Designing an antibody Fv against a MarR family transcriptional regulator

A lysine near the end of a helix, flanked by the antibody's light-chain loops, is the landmark of this site on a MarR family transcriptional regulator from Pseudomonadota. All structures and binding outcomes here are computed predictions, and none has been measured.

Target sequence: MPNEKRDLSDETVTAWARLVRISQAVLSKVEADLKAADLPPLSWYDALLELERARPDGLRPYQLQERMLLAQYNMSRLTDRLAKAGYIEREDCSDDGRGQILKIDSAGRGLLQRMWPVYRKAIAAHFAEKLDTDETAALSRMLIKLR

Starting design: VH: EVQLQQSGPELVKPGASVKMSCKASGYNFTFIRTHWVKQKPGQGLEWIGYIIAFDDGTKYNEKFKGKATLTSDKSSSTAYMELSSLTSEDSAVYYCARGYPFDYWGQGTLVTVSA VL: DIVMTQSPATLSVTPGDRVSLSCRASQSVDDFLHWYRQKSHESPRLLIKYATKLESGIPSRFSGSGSGSDFTLSINSVEPEDVGVYYCQNFLGGRFTFGSGTKLEIK

Predicted structure:
């Protein structure tokens, strides 16, 4: 006996494929625009923005990872590269002398300011300008349902 | 075109101070580090420090704390370095450079400390 | 303190030779190692950034290799205009550090 709960409509399969394929394509186009402008990857912007929001206290690495938009495979690698580029500082916690607090450097705050115009244009070109206001609102409402 | 134009040579006496300038053009000076580098005649390059005009954030090589003071003016896109209590060891060419890596350099300011 | 050791101190070569200049960091700097050339009476000029990336406008005869603590700048066919002092540079421990330099001379 066929089980209709296992059959997906053509519209459902198409919507699923578009969600996966187009989200990856849009992110890839945003990364390409940053690279063409000789700017760091979006993950650097993501990390630096969260550290900016956490000023003056900073964040521990696990807190930063939890707040970031982009999933990170290796937080130690990301934070090490940001520190070696001079965009963040790593400080020992004054209370226990172990563990570290990550804080954005003035140069990192400058990098956010340099990256935002390119990132904003990329969002506009590859996402926002493709939709009108009503479509954007509807998309946001629909995506929340998938949470 | 990115350019860093430094102030002219300085001949100064021991114990005096000197302030030199580095005027930036062709890029967003406010959000990019401006570095200062010392080179004594016939010798290598020694990093002094940087300033970023966005929030006047500075970082100094420990060796130059108390010797060099870095300031900037956003409205004129100009970085400044003041050297105090000059001695013959301060006679050098001083470069400004932008960014990291240092992709653009000024032409250098020669400081000669002479009795 | 981080020590950047460059070798040889001086290298005398014939035009057309392939040459290699060494830079060793006393600690790992990942790929945050940059190379500059300074011609006599000129400002330094960036050649290679992030160990291996050729800077725009630099001839393709220049290349960089290495990561971690051992780095090499190569010139596959030296030209007379390549005379100058070559410096490596990194940032670690709150300080930008230049190597001692390698002087390249042409016979």
């Amino acid at each position: 006996m066929p089980n209709e709960k296992r059959d997906l409509s053509d519209e459902t399969v198409t919507a699923w494929a578009r969600l996966v394929r187009i989200s990856q394509a849009v992110l890839s186009k945003v990364e390409a625009d940053l690279k063409a402008a000789d700017l760091p990857p979006l993950s650097w912007y993501d990390a630096l923005l969260e550290l900016e929001r956490a000023r003056p206290d900073g964040l521990r690495p696990y807190q930063l990872q939890e707040r970031m938009l982009l999933a990170q495979y290796n937080m130690s690698r990301l934070t090490d590269r940001l520190a070696k580029a001079g965009y963040i500082e790593r400080e020992d916690c004054s209370d226990d002398g172990r563990g570290q607090i990550l804080k954005i450097d003035s140069a990192g705050r400058g990098l956010l300011q340099r990256m935002w115009p390119v990132y904003r244009k990329a969002i506009a070109a590859h996402f926002a300008e493709k939709l009108d206001t009503d479509e954007t609102a509807a998309l946001s409402r629909m995506l929340i349902k998938l949470r | 075109e990115v350019q860093l134009q430094q102030s002219g040579p300085e001949l100064v006496k021991p114990g005096a101070s000197v302030k030199m300038s580095c005027k930036a053009s062709g890029y967003n000076f406010t959000f990019i580090r401006t570095h200062w580098v010392k080179q004594k005649p016939g010798q290598g390059l020694e990093w002094i420090g940087y300033i970023i005009a966005f929030d006047d954030g500075t970082k100094y090589n420990e060796k130059f704390k108390g010797k060099a003071t870095l300031t900037s003016d956003k409205s004129s896109s100009t970085a400044y370095m003041e050297l105090s209590s000059l001695t013959s060891e301060d006679s050098a060419v001083y470069y400004c450079a932008r960014g990291y890596p240092f992709d653009y350099w000024g032409q250098g300011t020669l400081v000669t400390v002479s009795a | 303190d981080i020590v950047m050791t460059q070798s040889p101190a001086t290298l005398s070569v014939t035009p057309g030779d392939r040459v290699s200049l060494s830079c060793r960091a006393s600690q790992s700097v990942d790929d945050f190692l940059h190379w500059y050339r300074q011609k006599s009476h000129e400002s330094p000029r960036l050649l290679i950034k992030y160990a291996t990336k050729l800077e725009s406008g630099i001839p393709s005869r220049f290349s960089g290799s290495g990561s971690g603590s051992d780095f090499t700048l190569s010139i596959n066919s030296v030209e007379p205009e390549d005379v100058g002092v070559y410096y490596c540079q990194n940032f670690l421990g709150g300080r930008f550090t230049f190597g001692s330099g390698t002087k390249l001379e042409i016979k």

Numbering runs sequentially along each chain, without an antibody scheme. At the start, the light chain meets that lysine, target Lys84, and nearby Arg81 and Ala85. The heavy chain covers the target helix running from Ser106 to Arg114.

1. What happens with heavy-chain I52V / light-chain V29I? Ile52 in CDR-H2 rests against target Ser106, and Val29 in CDR-L1 grazes target Lys84. Result: The variant is far inferior to the starting design by the score and is dropped. It has no reliable modelled pose, so contacts cannot explain the loss.

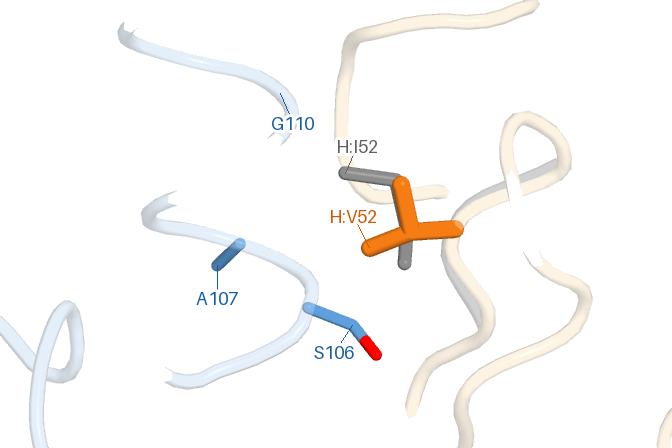
Heavy-chain I52V beside target Ser106, Ala107 and Gly110, with the old side chain gray, the new one orange and target residues blue. Throughout, dashed lines are the polar contacts of just the one model drawn; only those that persist from model to model count as bonds in the text.

2. How does heavy-chain I32L / light-chain F91S fare? Ile32 in CDR-H1 lies against target Arg114, and Phe91 in CDR-L3 against target Lys84 and Gly86. Result: Superior by the score, this becomes the best design so far. Leu32 keeps the Arg114 contact, while Ser91 only brushes Lys84. Light-chain Asp30 trades salt bridges with target Arg77 and Arg81 for one with Lys84, and heavy-chain Tyr100 gains a hydrogen bond to that lysine's backbone. The small serine may let the loops settle around Lys84, though neither change is tested alone.

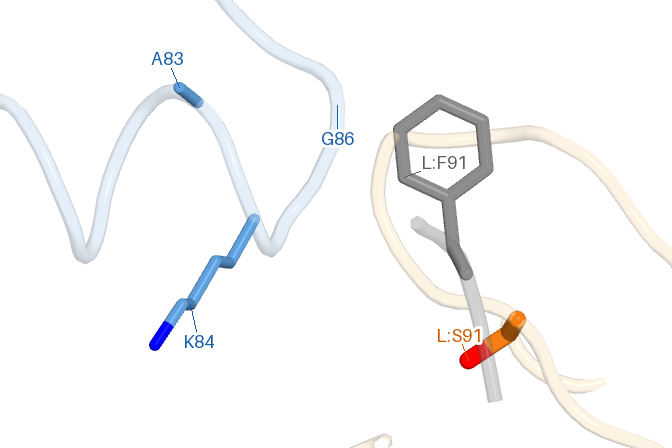
Light-chain F91S with target Ala83, Lys84 and Gly86.

3. What does heavy-chain F31Y/D55S do? Phe31 in CDR-H1 covers target Gly110, Gln113 and Arg114. Asp55 in CDR-H2 hydrogen-bonds to target Ser106 and forms a salt bridge with Arg109. Result: By the score it is far inferior, and it is discarded. No dependable pose emerges. Serine cannot supply the charge that pairs with Arg109, which is a possible cause.

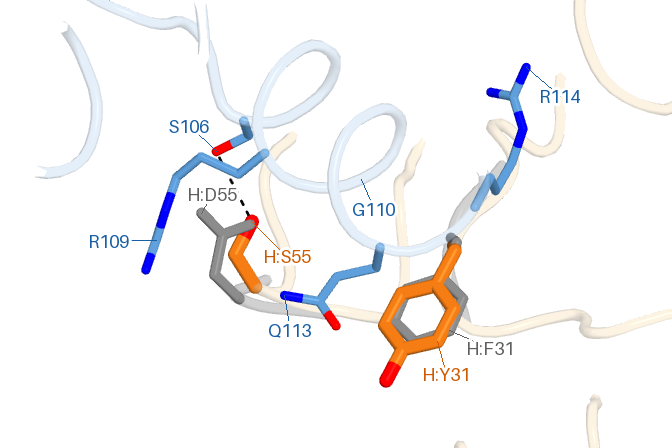
Heavy-chain F31Y/D55S with target Ser106, Arg109, Gly110, Gln113 and Arg114.

4. What follows from heavy-chain I52R/G57P in CDR-H2? Ile52 now contacts target Ser106 and Ala107, while Gly57 just reaches Ser106. Result: This pair is far inferior by the score and is set aside. Its placement is uncertain, but arginine may be too long here, and proline may distort the loop.

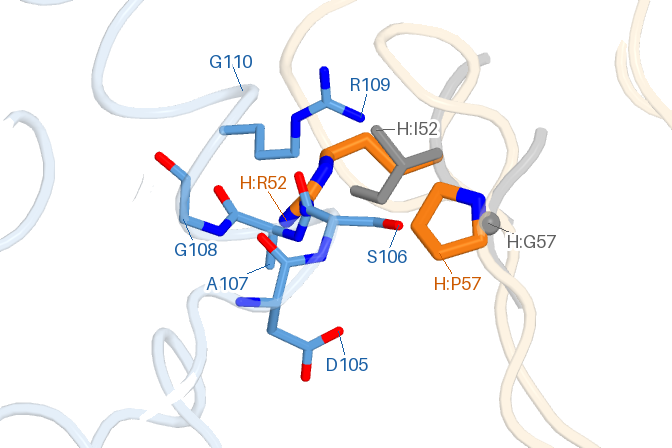
Heavy-chain I52R/G57P, overlaid on the earlier design's pose, with target Asp105 through Gly110.

5. How does heavy-chain I52V/Y100P compare? Ile52 touches target Ser106 and Ala107. Tyr100 in CDR-H3 leans on target Ala85 and hydrogen-bonds to the Lys84 backbone. Result: The variant is superior by the score, and both changes are kept. Val52 retains Ser106, Pro100 makes no lasting target contact, and heavy-chain Arg33 loses hydrogen bonds to the target backbone at Ala85 and Gly86. These losses do not explain the gain, although proline may favor a useful loop shape. Valine at 52 is evidently acceptable in this combination, despite variant 1.

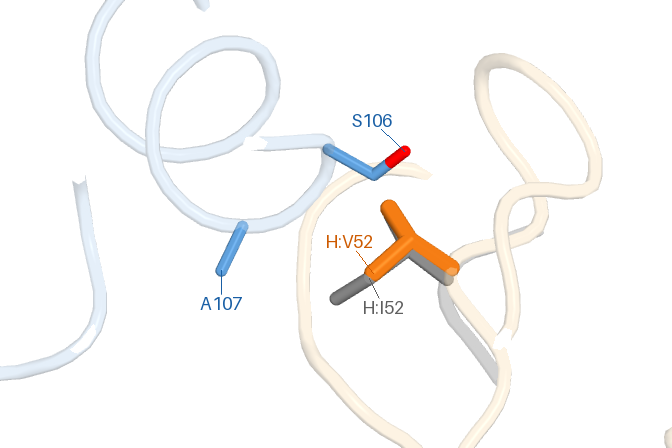
Heavy-chain I52V with target Ser106 and Ala107.

6. What does heavy-chain F31Y do alone? Phe31 lies across target Gly110, Gln113 and Arg114, with a backbone hydrogen bond to Arg114. Result: The score is about level, so Phe31 stays. Tyrosine makes the same contacts, and its hydroxyl seems to add little. This points toward D55S as the trouble in variant 3, though the surrounding design differs.

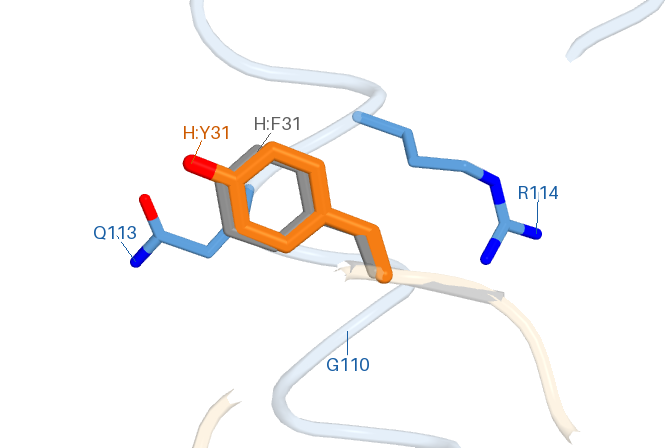
Heavy-chain F31Y with target Gly110, Gln113 and Arg114.

7. What about light-chain D30Y/F32Y in CDR-L1? Asp30 forms a salt bridge with target Lys84, and Phe32 sits against Lys84 and Ala85. Result: Far inferior by the score, the variant is rejected. It cannot be placed reliably. Losing the charge pair or crowding the lysine could be responsible.

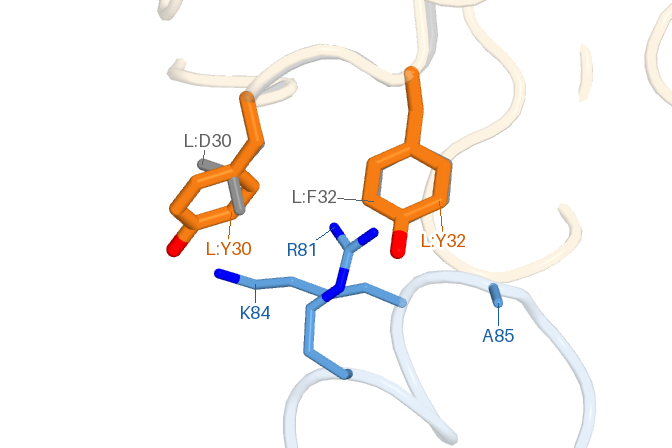
Light-chain D30Y/F32Y, overlaid on the earlier design's pose, with target Arg81, Lys84 and Ala85.

8. What is the effect of heavy-chain R33P? Arg33 in CDR-H1 rests on target Ala107. Result: The change is superior by the score and is carried forward. Pro33 still meets Ala107. Light-chain Lys49 regains a salt bridge with target Asp38, while heavy-chain Lys59 loses one with target Asp105 and light-chain Asp30 nears the like-charged target Asp80. A compact, uncharged ring may suit the alanine better than arginine does, especially on a surface rich in positive charge.

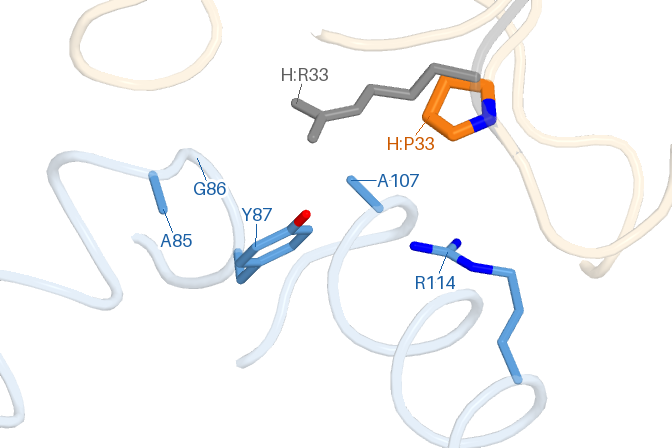
Heavy-chain R33P with target Ala85, Gly86, Tyr87, Ala107 and Arg114.

9. How does heavy-chain F31I / light-chain F32V fare? The heavy-chain ring covers target Gly110, Gln113 and Arg114, and the light-chain ring covers target Arg81, Lys84 and Ala85. Result: It is far inferior by the score, so both rings remain. No trustworthy pose is predicted. Branched side chains may fail to replace a ring's broad face, but the two effects cannot be separated.

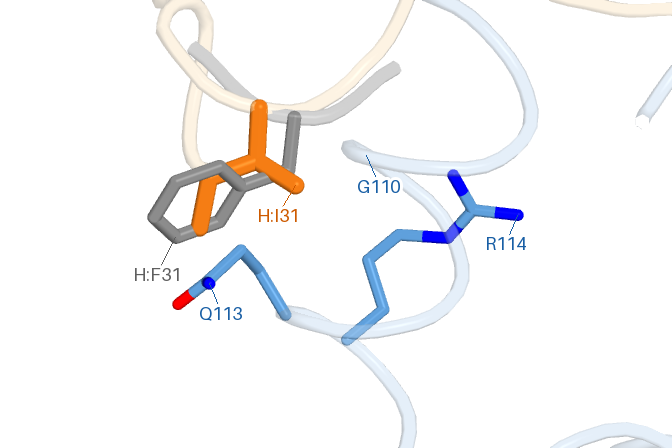
Heavy-chain F31I, overlaid on the earlier design's pose, with target Gly110, Gln113 and Arg114.

10. What does heavy-chain G57P do by itself? Gly57 makes only glancing contact with target Ser106. Result: The variant is far inferior by the score, and glycine stays. Pro57 presses on Ser106, but heavy-chain Phe31 loses its packing and hydrogen bond with target Arg114, and heavy-chain Pro33 leaves target Ala107. Proline's restricted backbone probably shifts how the heavy chain sits, which may also bear on variant 4.

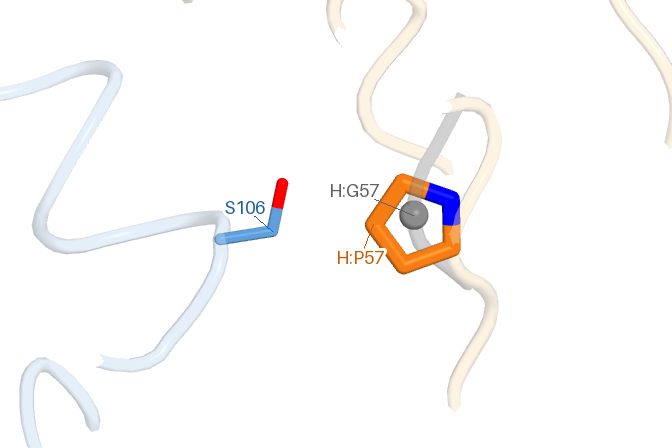
Heavy-chain G57P with target Ser106.

11. What happens with light-chain K49R? Framework Lys49 forms a salt bridge with target Asp38. Result: The two designs are comparable by the score, and lysine is retained. Arg49 has no consistent target contact, suggesting that this bridge adds little to predicted binding.

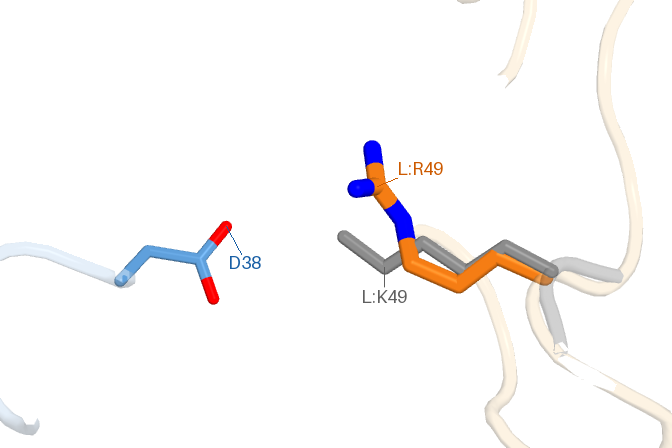
Light-chain K49R with target Asp38.

12. How does light-chain S91W compare? Ser91 lightly touches target Lys84. Result: Tryptophan is inferior by the score and is not adopted. It contacts target Lys84 and Gly86 and hydrogen-bonds to the Ala83 backbone, but light-chain Gly93 loses its backbone hydrogen bond with Lys84. The bulk may disturb a close fit worth more than the added contacts.

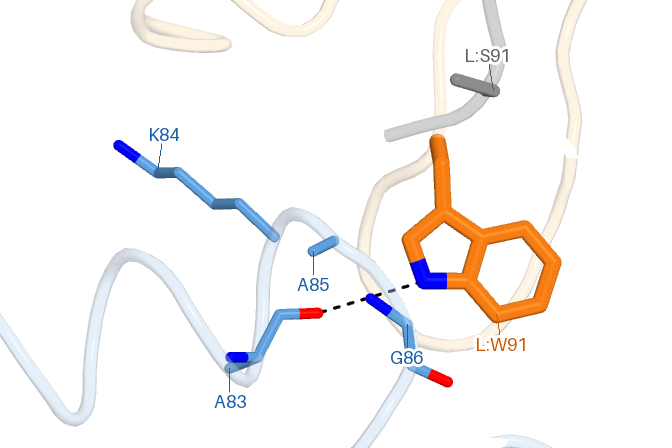
Light-chain S91W with target Ala83, Lys84, Ala85 and Gly86.

13. What follows from heavy-chain F31S? Phe31 spans target Gly110, Gln113 and Arg114. Result: The score is essentially unchanged, and the best design so far stands. Ser31 gives up Gln113 but keeps Gly110, Arg114 and the backbone hydrogen bond. The ring appears dispensable, which casts suspicion on light-chain F32V in variant 9 without clearing isoleucine.

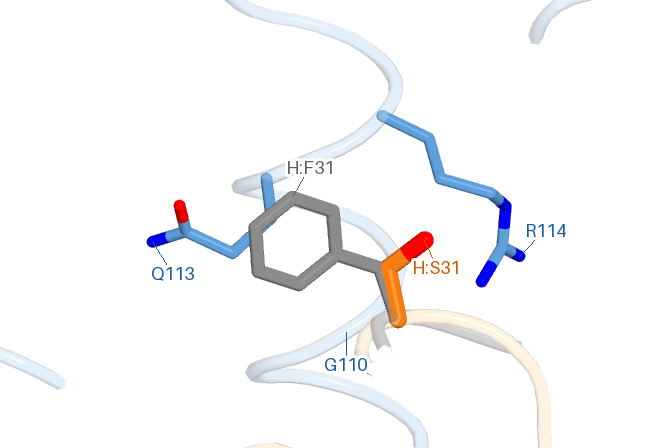
Heavy-chain F31S with target Gly110, Gln113 and Arg114.

14. What about heavy-chain V52S / light-chain D31E? Val52 touches target Ser106, and Asp31 in CDR-L1 forms a salt bridge with target Arg81. Result: Inferior by the score, the pair is dropped. Both contacts survive, but heavy-chain Phe31 loses target Gly110 and its hydrogen bond to Arg114, and light-chain Phe32 loses target Arg81. Either the polar serine or the longer glutamate may nudge the Fv out of position.

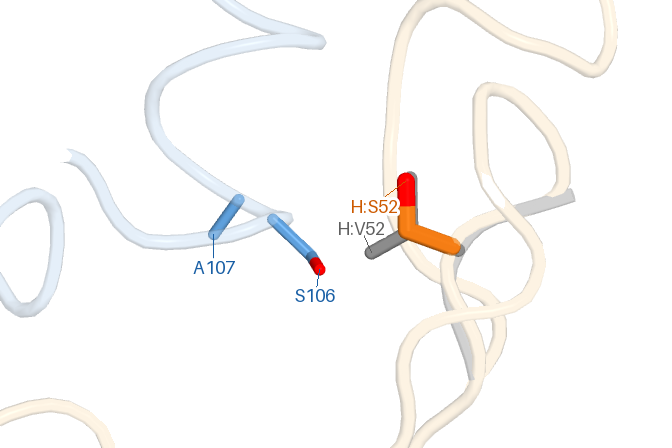
Heavy-chain V52S with target Ser106 and Ala107.

15. What does heavy-chain F31Y / light-chain D31Y do? Phe31 lies on target Gly110, Gln113 and Arg114, and Asp31 pairs with target Arg81. Result: The variant roughly ties by the score, and neither change is kept. The heavy-chain tyrosine preserves the old contacts, while the light-chain one finds no steady partner. The Arg81 salt bridge therefore seems optional.

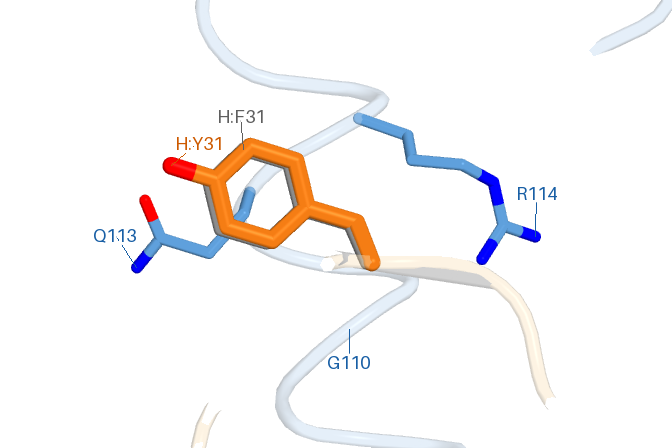
Heavy-chain F31Y with target Gly110, Gln113 and Arg114.

16. What happens when heavy-chain L32I / light-chain S91F restores the starting residues? Leu32 contacts target Arg114, and Ser91 skims target Lys84. Result: The reversal is inferior by the score and is discarded. Ile32 still meets Arg114, and Phe91 only grazes Lys84 and Ala85. These contacts explain little, but the outcome agrees with variants 2 and 12 in suggesting that light-chain position 91 favors a small residue.

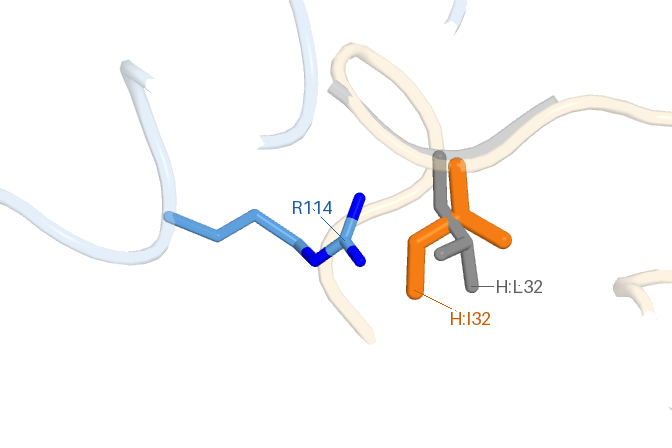
Heavy-chain L32I with target Arg114.

17. How does heavy-chain P33F / light-chain L92W fare? Pro33 sits on target Ala107, and Leu92 in CDR-L3 lies along target Lys84. Result: By the score the variant is far inferior, and it is not kept. It yields no reliable pose. Either large ring might overfill its space.

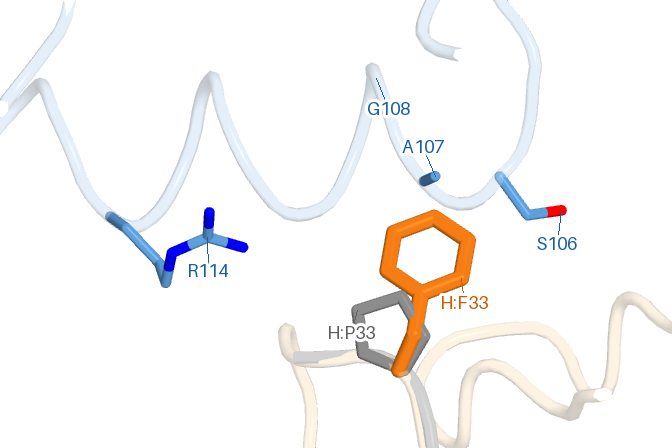
Heavy-chain P33F, overlaid on the earlier design's pose, with target Ser106, Ala107, Gly108 and Arg114.

The overall best is variant 8, far superior to the start by the score and with a confidently predicted interface. It carries heavy-chain I32L/R33P/I52V/Y100P and light-chain F91S.

Final design: VH: EVQLQQSGPELVKPGASVKMSCKASGYNFTFLPTHWVKQKPGQGLEWIGYIVAFDDGTKYNEKFKGKATLTSDKSSSTAYMELSSLTSEDSAVYYCARGPPFDYWGQGTLVTVSA VL: DIVMTQSPATLSVTPGDRVSLSCRASQSVDDFLHWYRQKSHESPRLLIKYATKLESGIPSRFSGSGSGSDFTLSINSVEPEDVGVYYCQNSLGGRFTFGSGTKLEIK

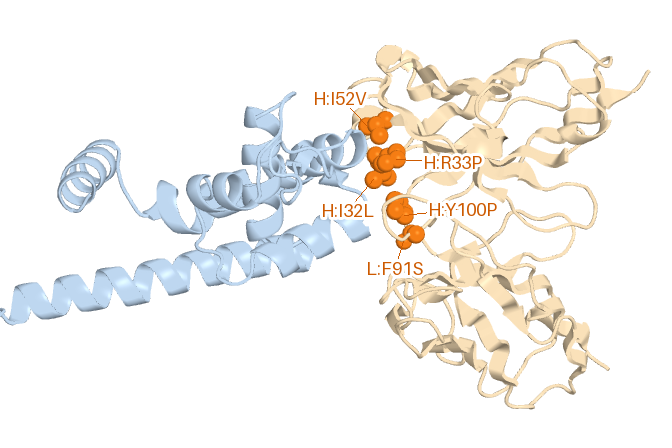
The final complex, with the target pale blue, the binder pale orange and side chains that differ from the start as orange spheres.

Around target Lys84, the predictions favor a close light-chain fit: acidic Asp30 for its charge, hydrophobic Phe32 and Leu92 alongside it, Gly93 bonded to its backbone, and a small residue at 91.

Along the target helix from Ser106 to Arg114, they favor compact nonpolar heavy-chain residues, namely Leu32, Pro33 and Val52, with Phe54 and acidic Asp55 meeting target Arg109, and flexible Gly57 nearby. Heavy-chain Pro100 is accepted without steady contact. Of the retained changes, only R33P is tested alone.

Heavy-chain position 31 accepts phenylalanine, tyrosine or serine, each keeping the backbone hydrogen bond to target Arg114, and the salt bridges to target Asp38 and Arg81 appear expendable. The predictions disfavor proline at heavy-chain 57 and bulk at light-chain 91. Less certainly, since the changes come in pairs, they disfavor removing heavy-chain Asp55, replacing light-chain Asp30 or Phe32, and placing large rings at heavy-chain 33 or light-chain 92.